The target, the PpiC domain of the chaperone SurA from Idiomarina loihiensis: VQEVKARHILIKPSVILSDNKAKEMLNKYREQIASGEKTFAELAREHSADPGSASRGGDLGWARPNKYAPEFKQKVESIEQDTISEPFSTQFGWHIVEVTG

The starting design, a minibinder of 73 residues: MEEKKEKLLLLLERFIQYYNAYKKSENEKFLYLHTGRKISSPEEIEEYRENVLKAMEFLLEKIEEVIEEIKKA

The two are predicted to dock like this:
Amino acid sequence: VQEVKARHILIKPSVILSDNKAKEMLNKYREQIASGEKTFAELAREHSADPGSASRGGDLGWARPNKYAPEFKQKVESIEQDTISEPFSTQFGWHIVEVTG
Amino acid sequence: MEEKKEKLLLLLERFIQYYNAYKKSENEKFLYLHTGRKISSPEEIEEYRENVLKAMEFLLEKIEEVIEEIKKA
């Protein structure tokens, strides 16, 4: 079983932030990263609802994918390295993820 | 102006979420991270708590910046 290195940005819907708005925000971040306007790390620090990784630019370190929630595992296993996923949901909210190693 | 107020509300909500995560992790023997990954070593839990505190400190700086922008508008 191989480990992967990944980073993510989480947006958690709430009474003031809808699911659709969360997806919209994540797609905007993907566009900003693709254009070079912002980096993944900057956006994670400023916007991620995951306090455990936000200060590290969203970095999750090395882990076996089977340690993640099912939807997160599937995404990490399916995307090409160094690409940013489309928004996807878990019980924690909406994410985008990138496998970096 | 309305964008700045909305930005502030989102920052404040996230600060509350971070604070709650910090308090929930106090004296716990294991935690589930926001990816579903379980951590259970004291060292991993302490590192998580330190990272949460750093994230909270950064968020306070951003909140103060937005408040100043609103005051100047």

The site centres on target residues R45 to R56, which run from a helix into a loop and meet both binder helices. Binder helix 1 also reaches target S14, I16 and L17, while a binder loop sits against a largely hydrophobic patch formed by target L10, L60, Y68 and F72.

All structures and effects on binding described here are inferred by computation, and none is measured. Each step mutates the reference, meaning the best design so far. Residues belong to the binder unless marked as the target's.

## Step 1: Positions 9 and 37

What does L9→F/R37→W do, given that L9 grazes target I16 and R37 rests on target Y68?

It ranks lower, so the starting design remains the reference. F9 packs against target I16 while L10 loses that contact, and W37 lies on target A63 and K67 instead of Y68. The bulky rings may displace useful packing, though neither is tested alone.

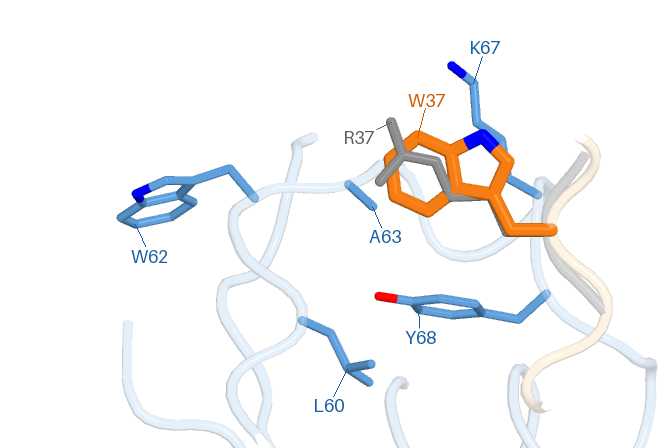
R37→W near target A63, K67 and Y68, with the old side chain gray, the new one orange and target residues blue. In every panel, a dashed line is a polar contact in that particular model; the text goes by what most predictions agree on, which may be fewer bonds.

## Step 2: Position 6

E6, in helix 1, has no steady contact with the target. How does E6→F fare?

It ranks slightly higher and becomes the reference. F6 brushes target I16, and K62 gains contact with target E46. A nonpolar ring probably suits the neighbouring isoleucine a little better than a carboxylate does.

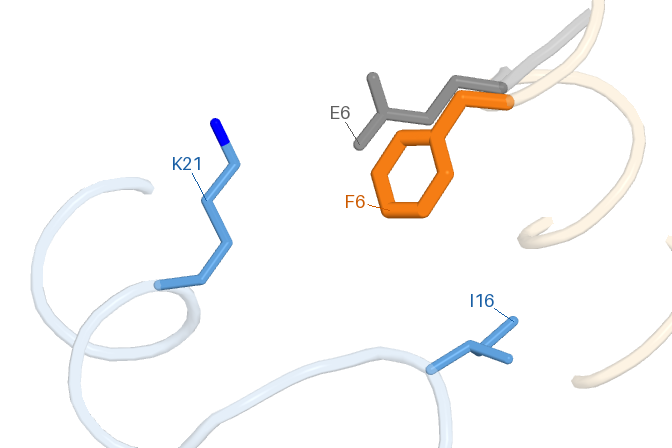
E6→F beside target I16 and K21.

## Step 3: Both helices

F6 and A21 lightly touch target I16 and P51 respectively, while I45 and L59 make no lasting contact. What comes of F6→K/A21→S/I45→V/L59→M?

The set is inferior by the score and is dropped. Contacts at the mutated positions hardly change, and others appear elsewhere, including Y18 with target D50, so the contacts do not explain the decline.

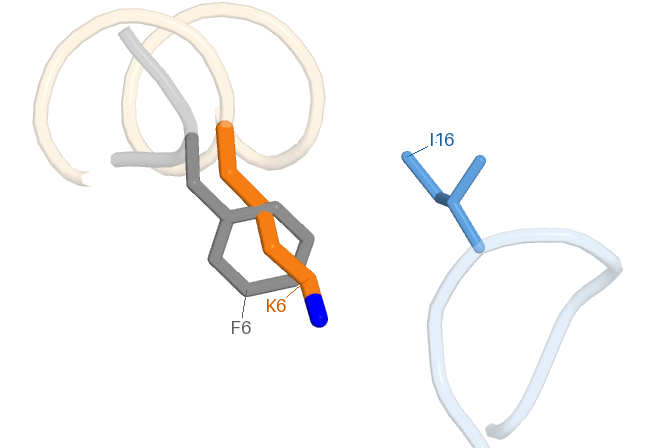
F6→K next to target I16.

## Step 4: Positions 14 and 17

In helix 1, R14 hydrogen-bonds to the backbone of target E46 and H47 and lies against target H47 and A49. Q17 skims target K12 and A49. What follows from R14→Y/Q17→M?

The pair is expected to hurt and is not kept. M17 settles against target K12 and A49, but Y14 retains only the contact with target A49, and L10 leaves target I16. Losing arginine's bonds to the backbone is a plausible cause.

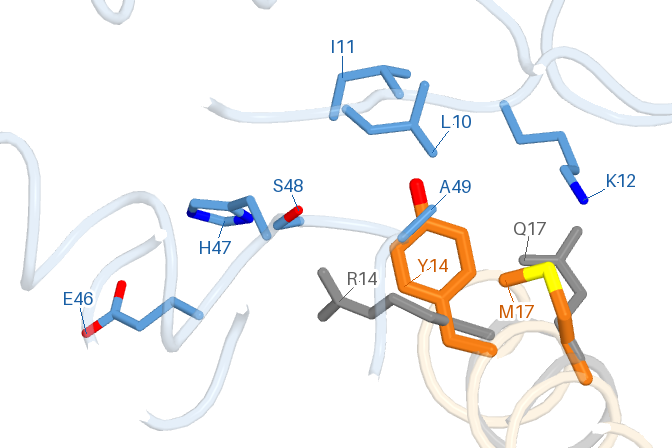
R14→Y/Q17→M with target K12, E46, H47 and A49.

## Step 5: Positions 17 and 18

Q17 only just reaches target K12 and A49, while Y18 covers target A49 and P51 and hydrogen-bonds to the backbone of target S48. Where does Q17→I/Y18→F rank?

Higher, and both mutations enter the reference. I17 packs against target K12. F18 gives up the hydrogen bond but spans target A49, D50 and P51, and A21 closes onto target P51. Snugger nonpolar packing seems to outweigh the lost bond, although the credit cannot be divided between the mutations.

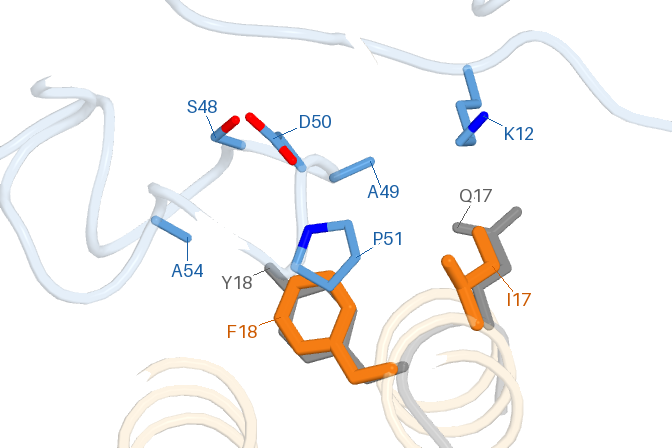
Q17→I/Y18→F with target K12 and S48 to P51.

## Step 6: Positions 14 and 34

R14 now bonds to the backbone of target E46 and touches target H47 and A49. The loop residue H34 contacts target L10, P51 and F92. What is the effect of R14→K/H34→S?

The design ranks about the same, and the reference stands. K14 bonds to the backbone of target E46 and H47, and S34 to target D50. The serine's hydrogen bond may make up for the ring's lost packing.

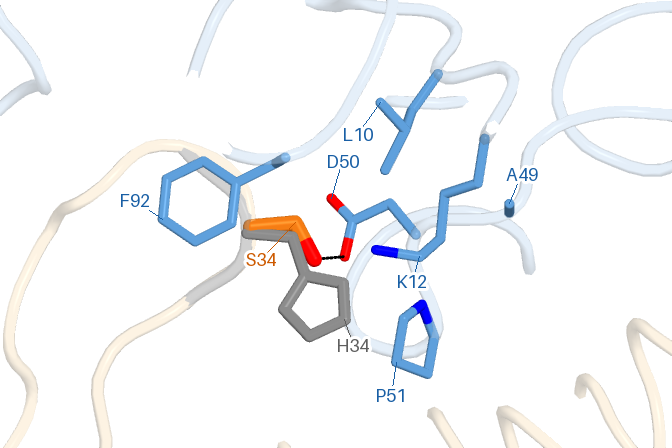
H34→S among target L10, D50, P51 and F92.

## Step 7: Positions 14 and 30

What about R14→K/F30→Y, which pairs the arginine bonded to target E46 with a loop residue that has no steady target contact?

The score is essentially unchanged, so neither is adopted. Y30 stays off the target, and K14 bonds to the backbone of target E46 and H47. Lysine's amino group can apparently serve these carbonyls much as arginine does.

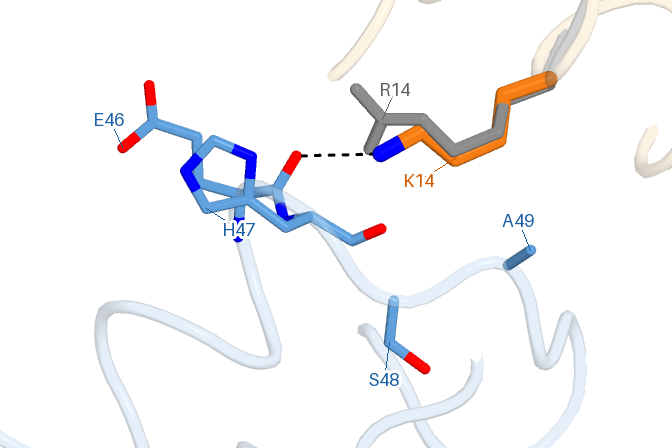
R14→K beside target E46 to A49.

## Step 8: Positions 18 and 35

F18 lies across target A49 to P51. T35, in the loop, nestles among target H8, L60, Y68 and F72 and shares a backbone hydrogen bond with target A69. How does F18→Y/T35→I compare?

It is far inferior by the score and is discarded. I35 keeps threonine's partners and Y18 regains its bond to target S48, but I17 loses target K12 and A21 loses target P51. Helix 1 may sit less well, or isoleucine may crowd its pocket; this step cannot separate the two.

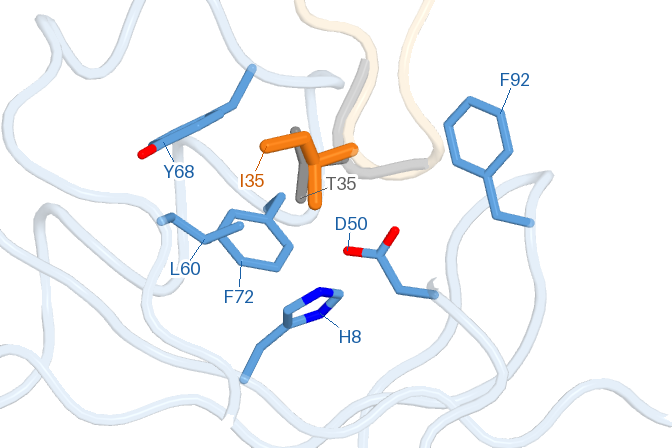
T35→I among target H8, L60, Y68 and F72.

## Step 9: Position 34

What does H34→S do alone, replacing the ring that meets target L10, P51 and F92?

It ranks about level with the reference, which is retained. S34 hydrogen-bonds to target D50 and touches target F92, while T35 loses target H8 and R37 loses a backbone bond to target K67. The gains and losses appear to cancel.

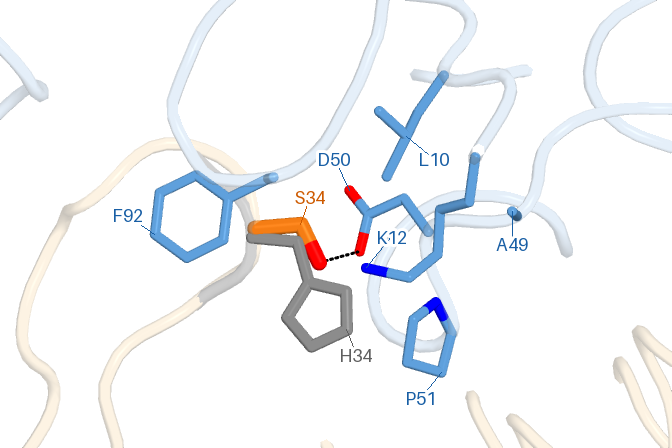
H34→S with target L10, D50, P51 and F92.

## Step 10: Positions 13, 14, 34 and 48

E13 bonds to target S14 and R14 to target E46. H34 touches target L10, P51 and F92, and Y48 in helix 2 rests on target G52. What happens with E13→I/R14→Q/H34→V/Y48→K?

The design ranks far lower and is set aside. It cannot be placed reliably on the target, so its contacts are unknown. Changing several interface residues at once may remove too much support.

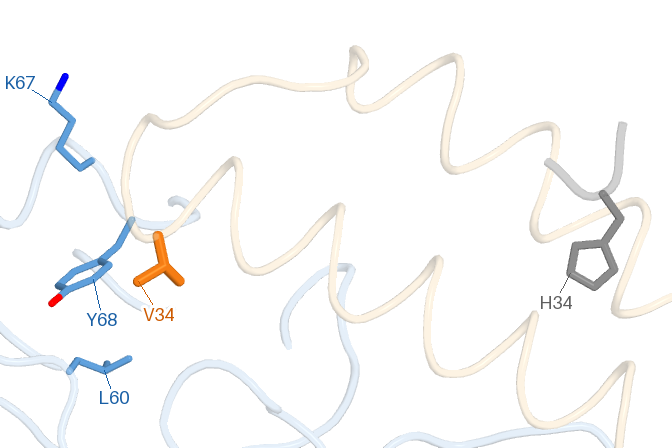
H34→V near target L60, K67 and Y68, with the old binder laid onto the new pose.

## Step 11: The loop and helix 2

H34 and T35 occupy the hydrophobic patch, N51 meets target S55 and R56, and A55 grazes target P51, A54 and S55. How does H34→N/T35→V/N51→E/A55→Q turn out?

It is expected to hurt, and the reference holds. E51 bonds to target S55 and Q55 to the backbone of target R45, while N34 trades target P51 for D50. V35 keeps threonine's contacts. F18 loses target D50 and F58 loses target R45, so lost packing may contribute, as may the missing threonine hydroxyl.

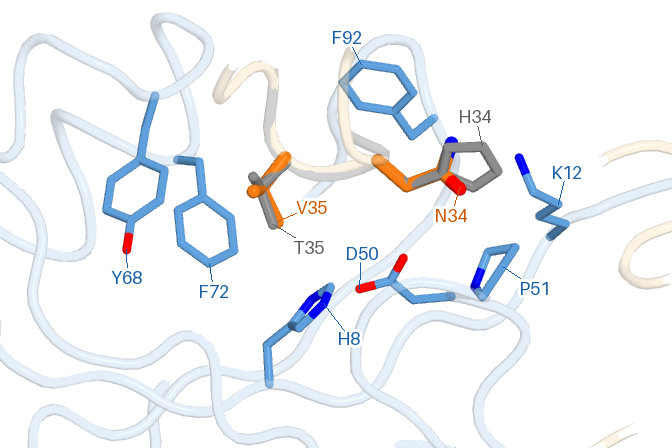
H34→N/T35→V with target H8, D50, Y68, F72 and F92.

## Step 12: Positions 18, 52, 55 and 58

F18, V52 and, faintly, A55 touch target P51, while F58 leans on target R45 and E46. What does F18→Y/V52→I/A55→Q/F58→Q bring?

The ranking barely moves, and the set is not kept. Y18 bonds to the backbone of target S48, and Q55 to that of target P51 and S55. I52 stays on target P51, but Q58 leaves the interface, and F6 and L10 lose target I16. New hydrogen bonds may offset the lost packing.

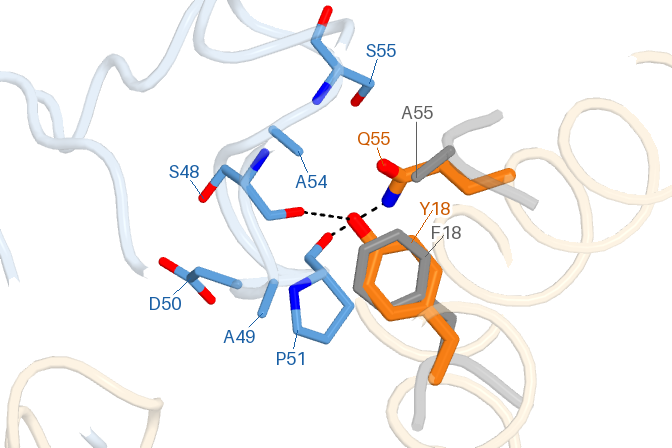
F18→Y/A55→Q with target S48, P51 and S55.

## Step 13: Position 6

F6 now sits against target I16. Does F6→V make a difference?

It is expected neither to help nor to hurt, so F6 stays. V6 has no steady contact, but L9 picks up target I16, which may compensate for the shorter side chain.

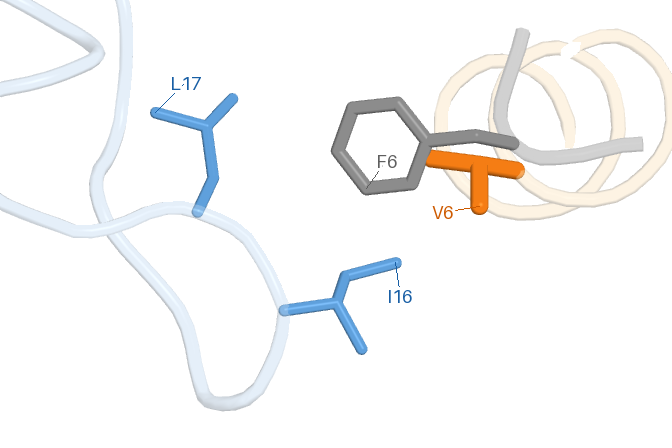
F6→V beside target I16 and L17.

## Step 14: Positions 28, 30, 34 and 66

H34 contacts target L10, P51 and F92, whereas loop residues E28 and F30 and helix 2 residue V66 have no stable target partner. Where does E28→A/F30→Y/H34→S/V66→T land?

It is slightly superior by the score, and all four mutations join the reference. S34 hydrogen-bonds to target D50, while the other three remain off the interface. Since H34→S alone is neutral, the contacts leave this small gain unexplained.

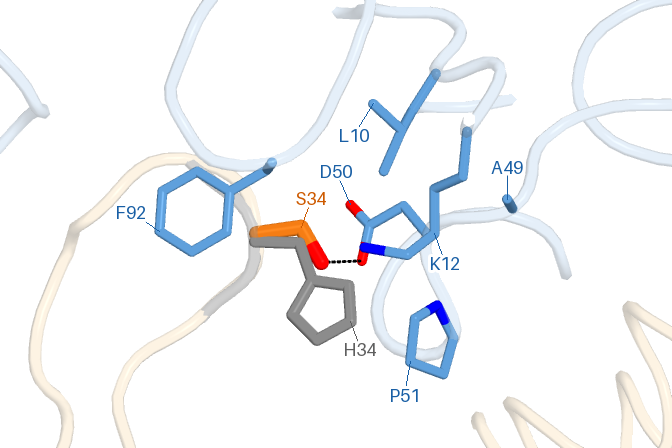
H34→S near target L10, D50, P51 and F92.

## Step 15: Positions 14 and 27

R14 bonds to the backbone of target E46 and H47, and the loop residue N27 makes no regular contact. What results from R14→K/N27→T?

It ranks about the same, leaving the reference in place. T27 stays clear of the target, and F6 slips off target I16. K14 preserves both backbone bonds, which probably limits the effect.

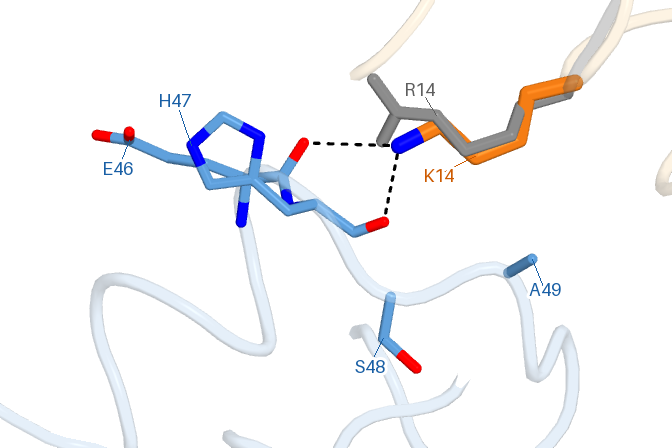
R14→K with target E46, H47, S48 and A49.

## Step 16: Position 14

Besides its backbone bonds, R14 packs against target H47 and A49. How does R14→K do by itself?

It is roughly equal by the score, and R14 is retained. K14 keeps the bonds and the contact with target A49 but no longer packs against target H47, suggesting that this packing adds little.

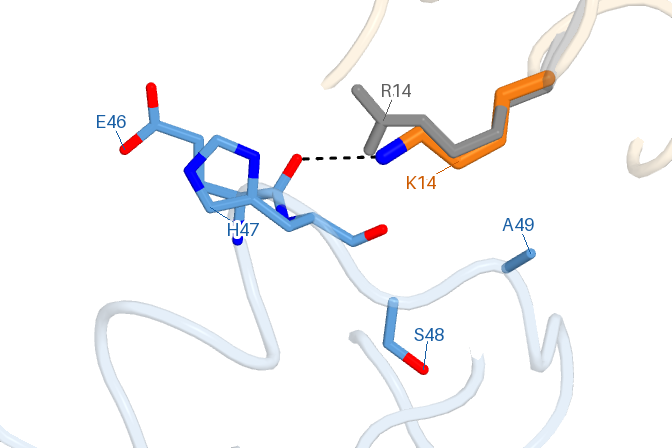
R14→K facing target E46 to A49.

## Step 17: Positions 14 and 32

R14 holds the backbone of target E46 and H47, while Y32 in strand 1 lacks a steady contact. What does R14→K/Y32→I change?

The design ranks neither clearly higher nor lower and is not adopted. K14 again makes both bonds, and I32 brushes target F92. S34 loses its bond to target D50 as T35 regains target H8, possibly an even exchange.

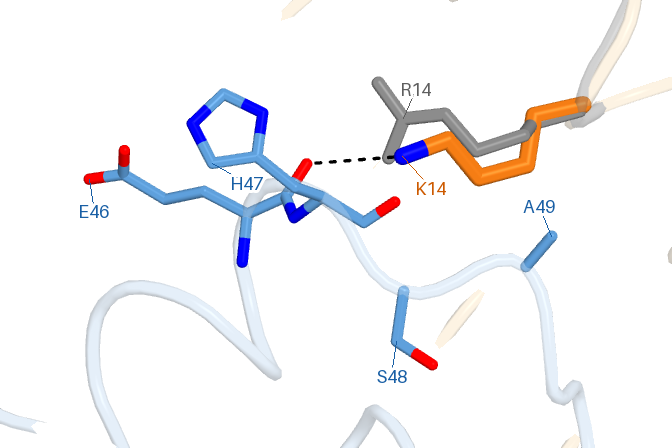
R14→K alongside target E46, H47 and A49.

## Step 18: Positions 6, 14, 34 and 58

F6 touches target I16, R14 bonds to target E46 and H47, S34 bonds to target D50, and F58 covers target R45 and E46. How does F6→M/R14→W/S34→W/F58→H perform?

It is expected to hurt greatly, so the reference is unchanged. M6 keeps target I16, H58 bonds to the backbone of target R45, and W34 spreads over a patch including target L10, P51 and F92. Neither tryptophan keeps its predecessor's hydrogen bonds, however, and L10 and E13 come off target I16. The added bulk probably disturbs the fit.

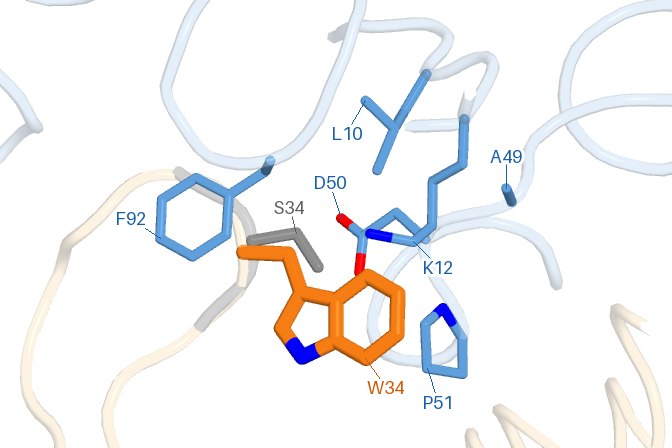
S34→W among target L10, K12, D50, P51 and F92.

## Step 19: Positions 14 and 37

With R14 bonded to target E46 and H47, and R37 in strand 2 lying along target K67 and Y68, what does R14→Y/R37→E do?

It ranks lower and is dropped. Y14 touches target S48 and A49 without arginine's bonds, and L10 loses target I16 and L17. E37 keeps target Y68 and forms a backbone bond with target K67. The resemblance to step 4 points toward Y14, though the charge reversal at 37 may contribute.

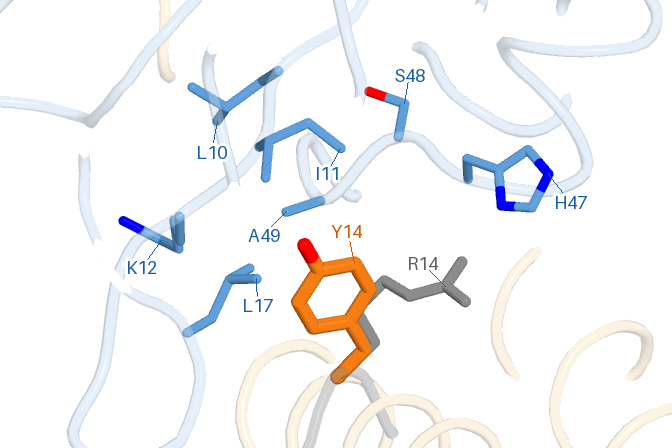
R14→Y near target L17, H47, S48 and A49.

## The resulting design

The best design comes from step 14 and ranks far higher than the start, with a confidently predicted interface. It carries E6→F/Q17→I/Y18→F/E28→A/F30→Y/H34→S/V66→T.

Its sequence: MEEKKFKLLLLLERFIIFYNAYKKSENAKYLYLSTGRKISSPEEIEEYRENVLKAMEFLLEKIEETIEEIKKA

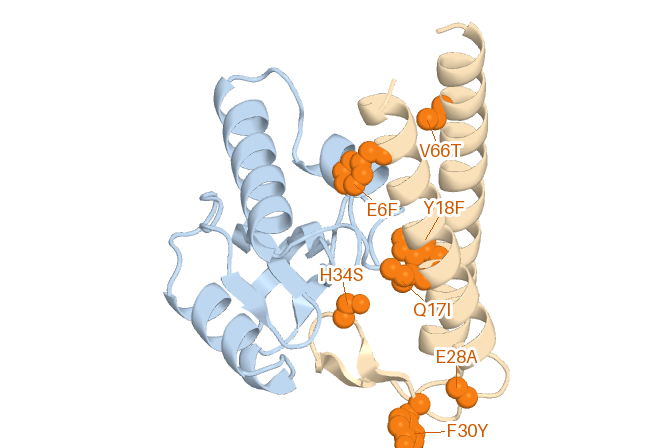
The whole final complex, with the target pale blue, the binder pale orange and side chains that differ from the start as orange spheres.

## What does this target want from a binder?

The predictions favor nonpolar packing around target A49 to P51, supplied by F18, A21 and V52, with I17 against target K12. The clearest gain comes from I17 and F18 together. Near target I16, L10 provides packing, and phenylalanine at 6 is slightly preferred to glutamate, with valine doing about as well.

At 14 they favor a long, positively charged hydrogen-bond donor for the backbone of target E46 and H47, whether arginine or lysine. Position 34 accepts histidine for packing or serine for a bond to target D50. Threonine is the safer choice at 35, since designs with isoleucine or valine rank lower despite keeping its contacts. E13, R37, Y48, N51 and F58 complete the modelled interface, but none is tested alone.

The predictions argue against aromatic residues at 14, tryptophan at 34, and tryptophan or glutamate at 37, although these mutations, like those at 35, appear only alongside others. Extra contacts do not by themselves improve predicted binding, and several designs that add a bulky ring rank lower while losing the packing of L10 against target I16.